# Designing a minibinder for a DNA polymerase related protein

The target was a DNA polymerase related protein from Saccharopolyspora erythraea.

Target sequence: MRPEIVVCLGATAAQALMGSDFRISKERGVLLDFPEIAGVEPRPASLLATTHPSAVVRAPDRREAYRGLLSDLEVVAAALGS

Starting binder sequence: NSPAEEAVRRAQEEAAAILSEILKKRMGGSREERERKMLRVVFLAPSEEIVRLVKEGKREVAIEKLKEEIREWMERARALAQ

Here is the predicted structure of the unmutated complex.
């Protein structure tokens, strides 16, 4: 069995996997093809980046930040649908 | 259990709890069905060491550590599936 979706909590994990040019502000909440990485077999199908939960707690507008995290995870839930 | 390891686990649990609640609202259904869907997802929350490595331009080292986290998840999933 393999994971189908890898969720990166924060920009750092996503940049490590996708490259330093990855812009979480532009690419968050979108299911992307998981990159080929040596030693990760079988390859997961998708990657999605979102906010780290600790960043939500520290945000100037915590409600807005939480809604963003929730919205991103709604995309994951939809992909897991039947 | 180091403080860094606890922080990673907490972030993963918080994100997983949110996704679980979304699934519960979207589908209802049995706990077992939702749990099976949850096994298709891996949450990556980088430790402070991984964050530092990426900031220092040591992307390959950070990727190796993230690959280890993914492999550990795959080992747990395989053990559960027998």
């Amino acid at each position: 069995m393999r994971p189908e979706i890898v969720v990166c909590l924060g920009a750092t994990a996503a940049q490590a996997l996708m490259g330093s040019d990855f812009r979480i502000s532009k690419e968050r909440g979108v299911l992307l093809d998981f990159p080929e990485i040596a030693g990760v077999e079988p390859r997961p199908a998708s990657l999605l980046a979102t906010t780290h939960p600790s960043a939500v707690v520290r945000a100037p507008d915590r409600r807005e930040a939480y809604r963003g995290l929730l919205s991103d995870l709604e995309v994951v839930a939809a992909a897991l649908g039947s | 259990n180091s403080p860094a390891e606890e922080a990673v686990r907490r972030a993963q649990e918080e994100a997983a709890a949110i996704l679980s609640e979304i699934l519960k609202k979207r589908m209802g259904g049995s706990r077992e069905e939702r749990e099976r869907k949850m096994l298709r997802v891996v949450f990556l929350a980088p430790s402070e060491e991984i964050v530092r490595l990426v900031k220092e331009g040591k992307r390959e080292v950070a990727i190796e550590k993230l690959k280890e986290e993914i492999r550990e998840w795959m080992e747990r999933a395989r053990a559960l599936a027998q």

All structures and binding outcomes here are predictions, with no experimental measurements behind them.

## The flanking helices and the central strand

Trial 1 changed binder Met74 to Leu. The methionine, in helix 4, rested against target Pro3. Compared with the parent sequence, the best design up to that point, predicted binding was equivalent. Leucine kept the proline contact, suggesting that either nonpolar side chain could supply it. The parent was retained.

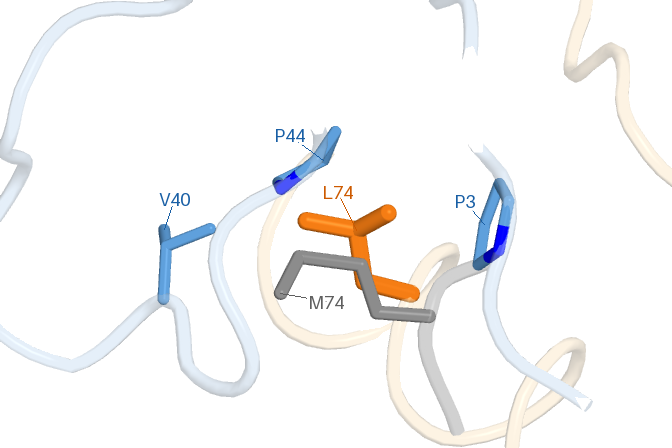
Met74 to Leu near target Pro3, Val40 and Pro44, with the old side chain in gray, the new one in orange and target residues in blue. The close-ups each come from a single predicted structure, whose polar contacts are dashed; the text follows the consensus of the predictions, so the two can differ.

Trial 2 combined binder Arg26 to Lys with Trp73 to Met. Arg26, in helix 1, formed a salt bridge with target Glu74 and touched Ala78, while Trp73, in helix 4, had no consistent target contact. According to the model, the pair likely had no effect on binding. Lys26 only grazed the glutamate, and Met73 made no lasting contact. The salt bridge may have been dispensable, or offset by new contacts such as binder Leu44 against target Ala13. Neither mutation was kept.

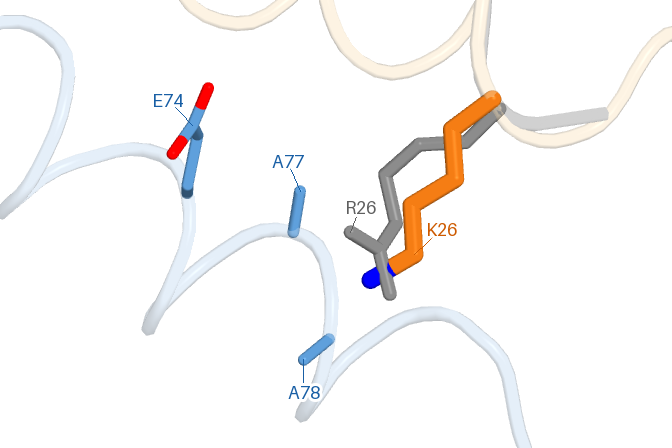
Arg26 to Lys beside target Glu74, Ala77 and Ala78.

Trial 3 changed binder Ala15 to Met, at a helix 1 position touching target Leu9. The predicted verdict was an equivalent binder. Methionine also reached target Pro53, Leu69 and Leu73, but binder Ile22 lost contact with target Leu70. The hydrophobic patch apparently had room for a longer side chain without rewarding it, and alanine stayed.

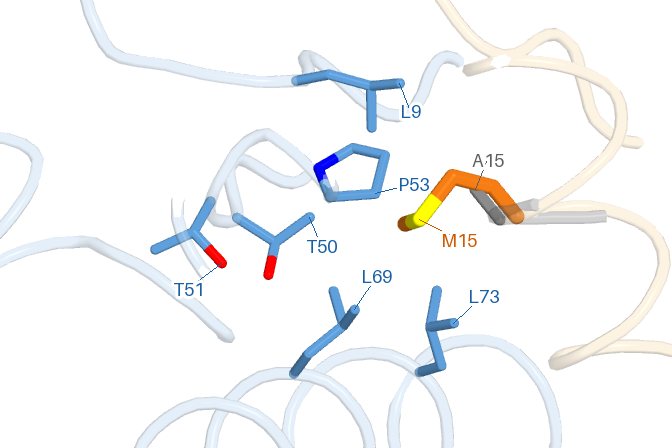
Ala15 to Met among target Leu9, Pro53, Leu69 and Leu73.

Trial 4 paired binder Leu44 to Asn with Val54 to Glu. Leu44, on the binder's strand, lay against target Val6 and made backbone hydrogen bonds with Val7 and Leu9. Val54, in helix 3, touched target Thr12. In the modelled complex, the variant bound less favorably than the parent sequence. Asn44 preserved the backbone bonds but traded Val6 for target Cys8. Glu54 scarcely reached target Thr12 and Ala16, and binder Arg59 lost its hold on Ala16. Polar groups are costly to bury without partners, which could explain the loss at either position. Both mutations were discarded.

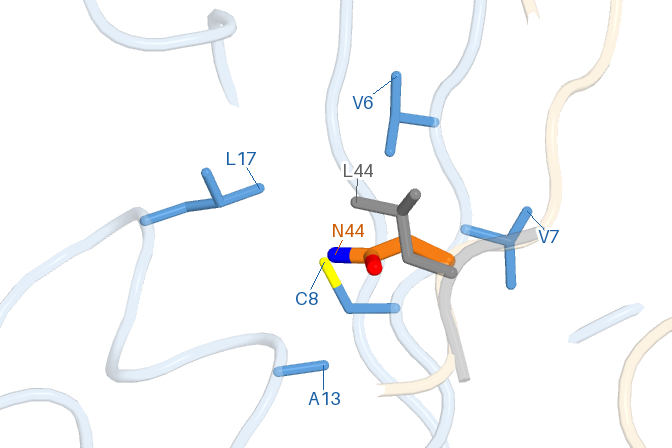
Leu44 to Asn near target Val6, Val7 and Cys8.

## Around the target's prolines

Trial 5 changed binder Met74 to Tyr, revisiting the contact with target Pro3. The predicted outcome was no change in affinity. Tyrosine touched both Pro3 and target Pro42 and hydrogen-bonded to the latter's backbone, while binder Pro46 lost contact with target Ala13. Extra reach and a hydrogen bond were apparently insufficient, so methionine remained.

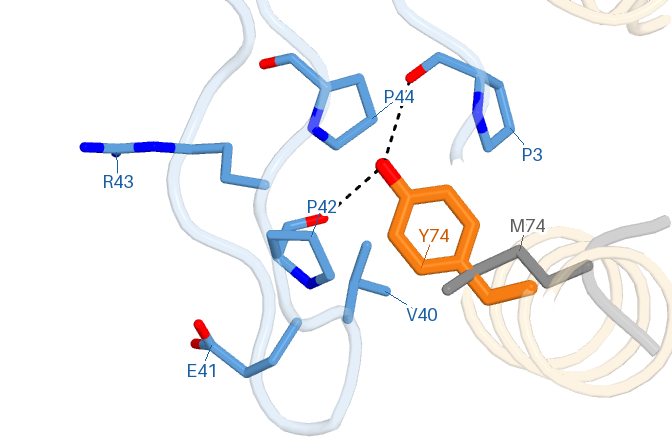
Tyr replacing Met74 near target Pro3 and the loop from Val40 to Pro44.

Trial 6 changed binder Ala11 to Ser in helix 1, where the alanine sat against target Pro53. Against the parent sequence, computed binding was equivalent. Serine exchanged that contact for a hydrogen bond to target His52, plausibly an even trade, and was not adopted.

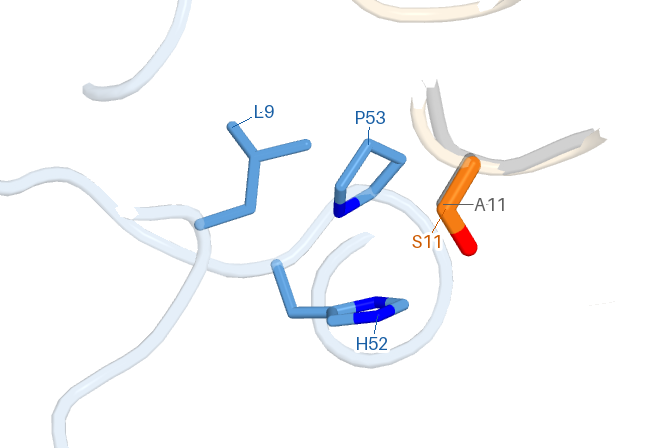
Ala11 to Ser beside target His52 and Pro53.

Trial 7 changed binder Met74 to Arg, again replacing the side chain on target Pro3. The model indicated that this mutation likely enhanced binding. Arginine formed a salt bridge with target Glu4, lay against Pro42 and hydrogen-bonded to the backbones of Glu41 and Pro42. Binder Arg40 gave up its own bridge to Glu4 and bonded to the target's Pro3 backbone, coming close to the like charge of target Arg2. A long, positive side chain with several hydrogen bond donors probably suited the acidic residue and loop carbonyls in a way that neutral leucine and tyrosine could not. This variant became the parent sequence.

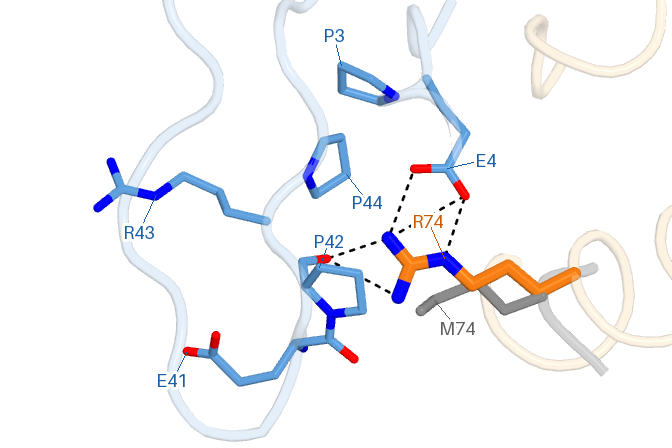
Met74 to Arg near target Pro3, Glu4, Glu41 and Pro42.

## The strand and the surface facing helices 3 and 4

Trial 8 combined binder Val54 to Met with Lys65 to Pro. Val54 touched target Thr12, whereas Lys65, in helix 4, had no stable contact with the target. The computed verdict was an improved binder. Met54 extended across target Thr12, Gln15 and Ala16, and binder Arg59 gained a hydrogen bond to the Gln15 backbone. Pro65 made no lasting contact.

A flexible, nonpolar side chain may have covered this target helix better than valine or the glutamate of trial 4. However, proline can bend a helix and might have repositioned its neighbors, so neither mutation could be credited alone. Both joined Arg74 in the parent sequence.

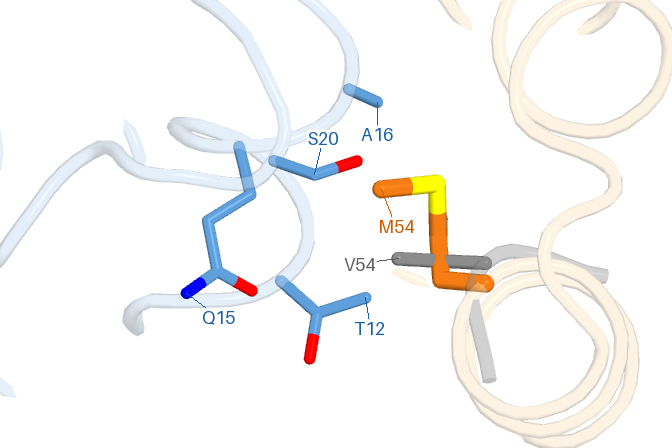
Val54 to Met beside target Thr12, Gln15 and Ala16.

Trial 9 paired binder Val42 to His with Lys67 to Ala. Val42, on the strand, touched target Val6 and made backbone hydrogen bonds with Ile5 and Val7. Lys67, in helix 4, lay against target Ile37 and Val40 and bonded to the Ala38 backbone. In the predicted complex, the variant bound as favorably as the parent sequence. His42 lost the Val6 contact but maintained the strand pairing, which probably mattered more, and Ala67 only brushed the target loop. The parent was unchanged.

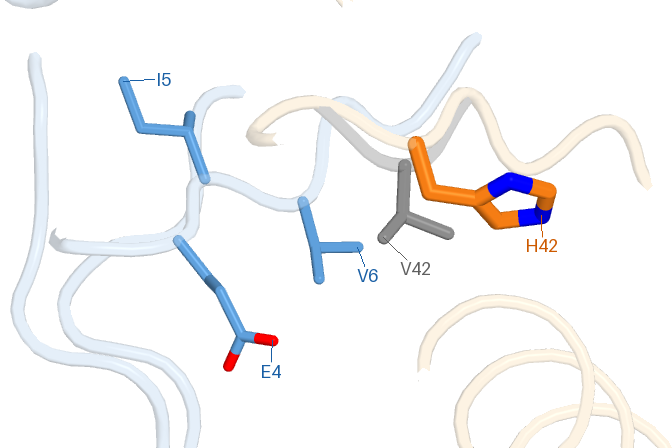
Val42 to His alongside target Glu4, Ile5 and Val6.

Trial 10 tested binder Lys67 to Ala alone, removing the side chain that spanned target Ile37, Ala38 and Val40. No change in affinity was predicted. Alanine again made only glancing contact, so the lysine's packing and hydrogen bond appeared dispensable. Together with trial 9, this suggested that His42 was also roughly neutral. Lys67 stayed.

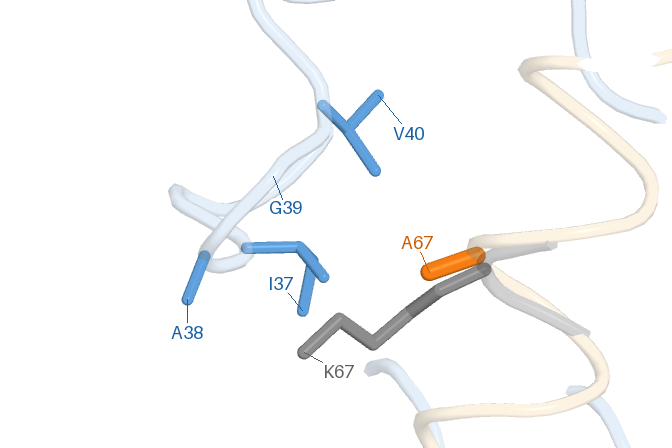
Lys67 to Ala facing the target loop from Ile37 to Val40.

Trial 11 changed binder Ile63 to Leu, at a helix 4 position touching target Ala16, Leu17 and Ile37. Predicted binding was equivalent to that of the parent sequence. Leucine met the same residues, suggesting that this nonpolar patch accepted either branching pattern. Isoleucine was retained.

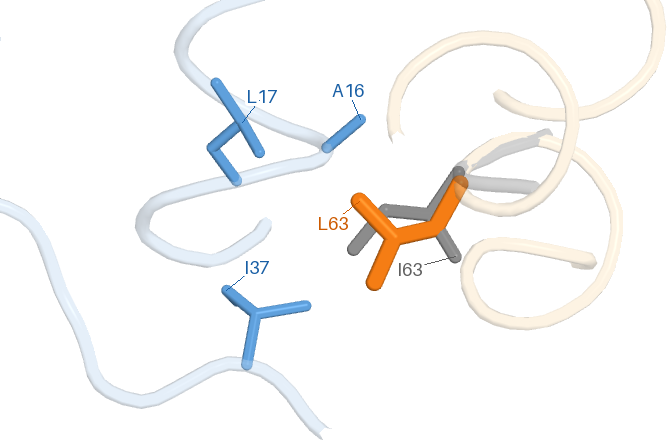
Ile63 to Leu against target Ala16, Leu17 and Ile37.

## The two ends of the strand

Trial 12 changed binder Lys37 to Ala in helix 2. The lysine touched target Leu80 and hydrogen-bonded to its backbone. By the model's account, the mutation likely left binding unaffected. Alanine kept the contact without the hydrogen bond, which may have been worth little in competition with water. The mutation was not carried forward.

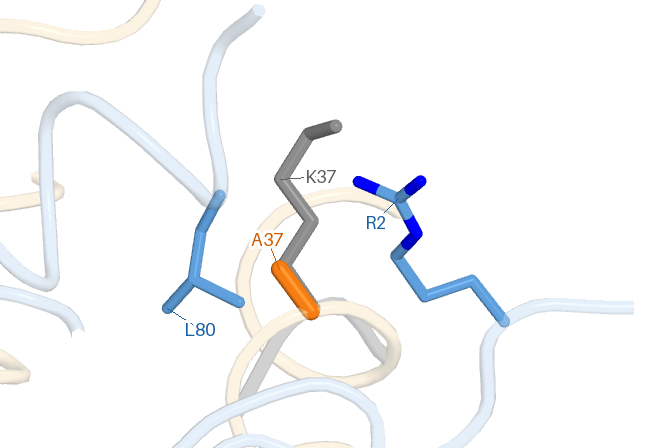
Lys37 to Ala near target Arg2 and Leu80.

Trial 13 changed binder Ala45 to Gly in the loop just after the strand, where alanine rested on target Leu9. The predicted verdict was an impaired binder. Glycine hardly touched the leucine. Removing the methyl group probably cost hydrophobic packing and may also have loosened the backbone. Binder Arg74 lost contact with target Pro44 as well, but that had happened without penalty in trials 10 and 11. Alanine was kept.

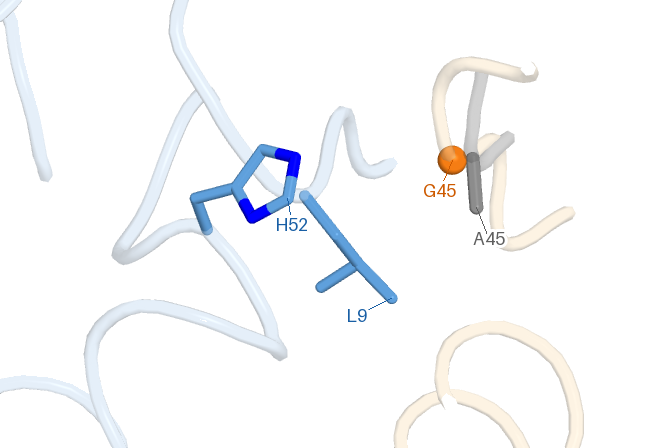
Ala45 to Gly beside target Leu9 and His52.

## Helix 1 and the adjoining strand

Trial 14 changed binder Arg9 to Leu, at a helix 1 position with no persistent target contact. In the modelled complex, the variant bound as well as the parent sequence. Leucine also stayed clear of the target, which presumably explained the result, and it was not adopted.

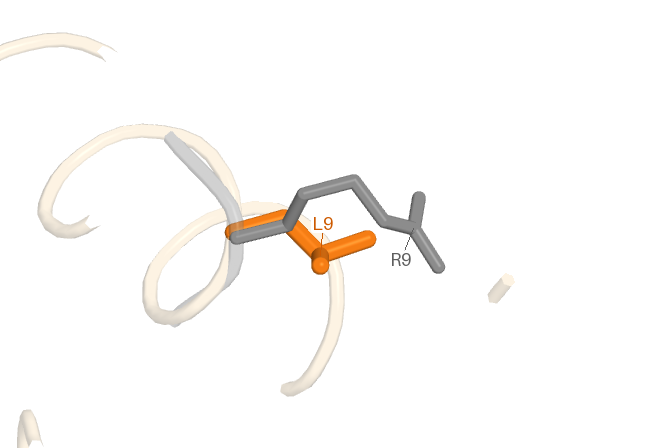
Arg9 to Leu, with no target residue near enough to be drawn.

Trial 15 changed binder Ile22 to Asn. This helix 1 isoleucine touched target Leu70, Leu73, Glu74 and Ala77. The computed outcome was no change in affinity. Asparagine retained the Glu74 contact and hydrogen-bonded to the Leu70 backbone, while binder Ile18 and Leu19 gained contacts with target Leu70 and Leu80, respectively. These adjustments may have compensated for the lost packing. Isoleucine remained.

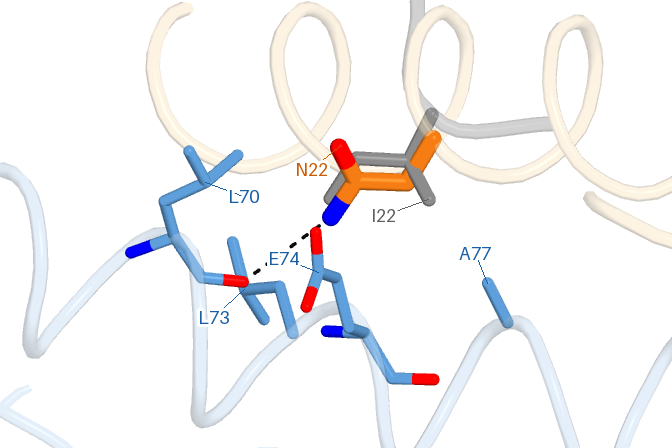
Ile22 to Asn facing target Leu70, Leu73, Glu74 and Ala77.

Trial 16 combined binder Gln12 to Phe with Val41 to Ile. Gln12, in helix 1, only skimmed target Leu9, and Val41, on the strand, touched target Leu80. Relative to the parent sequence, predicted binding was weaker. Phe12 remained marginal to the interface, while Ile41 added contacts with target Ile5 and Val76, and binder Ile70 lost target Phe34. Crowding beside the strand was possible, but the contacts neither explained the loss clearly nor showed which mutation caused it. Both were discarded.

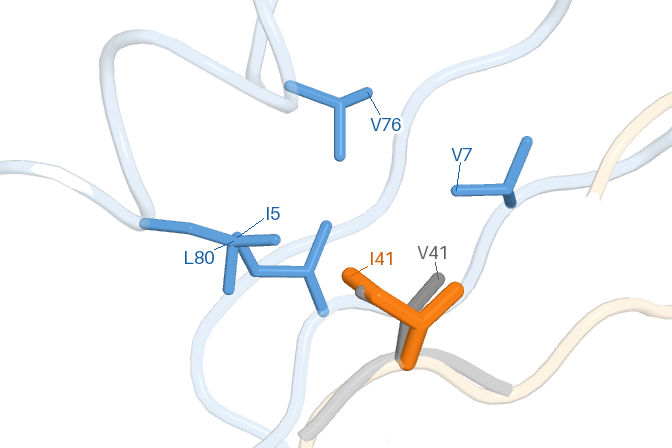
Val41 to Ile among target Ile5, Val7, Val76 and Leu80.

## The resulting interface

The best design came from trial 8 and carried Val54 to Met, Lys65 to Pro and Met74 to Arg. It was predicted to bind far better than the starting design, with a confidently modelled interface.

Final binder sequence: NSPAEEAVRRAQEEAAAILSEILKKRMGGSREERERKMLRVVFLAPSEEIVRLMKEGKREVAIEPLKEEIREWRERARALAQ

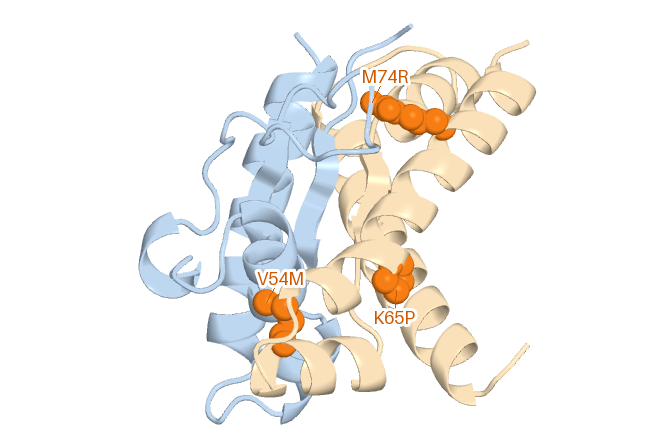
The whole final complex, with the target in pale blue, the binder in pale orange and the side chains that differ from the start as orange spheres.

The predictions favored a binder built around a strand, with residues 40, 42 and 44 pairing through their backbones with target Ile5, Val7 and Leu9. Nonpolar side chains surrounded this pairing: binder Val41 on target Leu80, Phe43 and Ala45 on Leu9, and Leu44 on Val6. In helix 1, binder Ile18 and Leu19 covered the target helix from Tyr66 to Ala77, although neither was varied. Opposite target Ala16, Leu17 and Ile37, binder position 63 accepted isoleucine or leucine.

The clearest predicted preference was for arginine at binder position 74, where it could reach both target Glu4 and the backbone of Glu41 and Pro42. Methionine at position 54, covering target Thr12, Gln15 and Ala16, was favored in combination with Pro65. The polar contacts of binder Arg26, Lys37 and Lys67 appeared less important, and extra bulk at position 15 brought no gain.

The predictions argued against glycine at binder position 45, against Asn44 together with Glu54, and against Phe12 together with Ile41. Overall, they favored preserving the nonpolar packing around the strand and placing a positive charge where it could meet several target partners at once.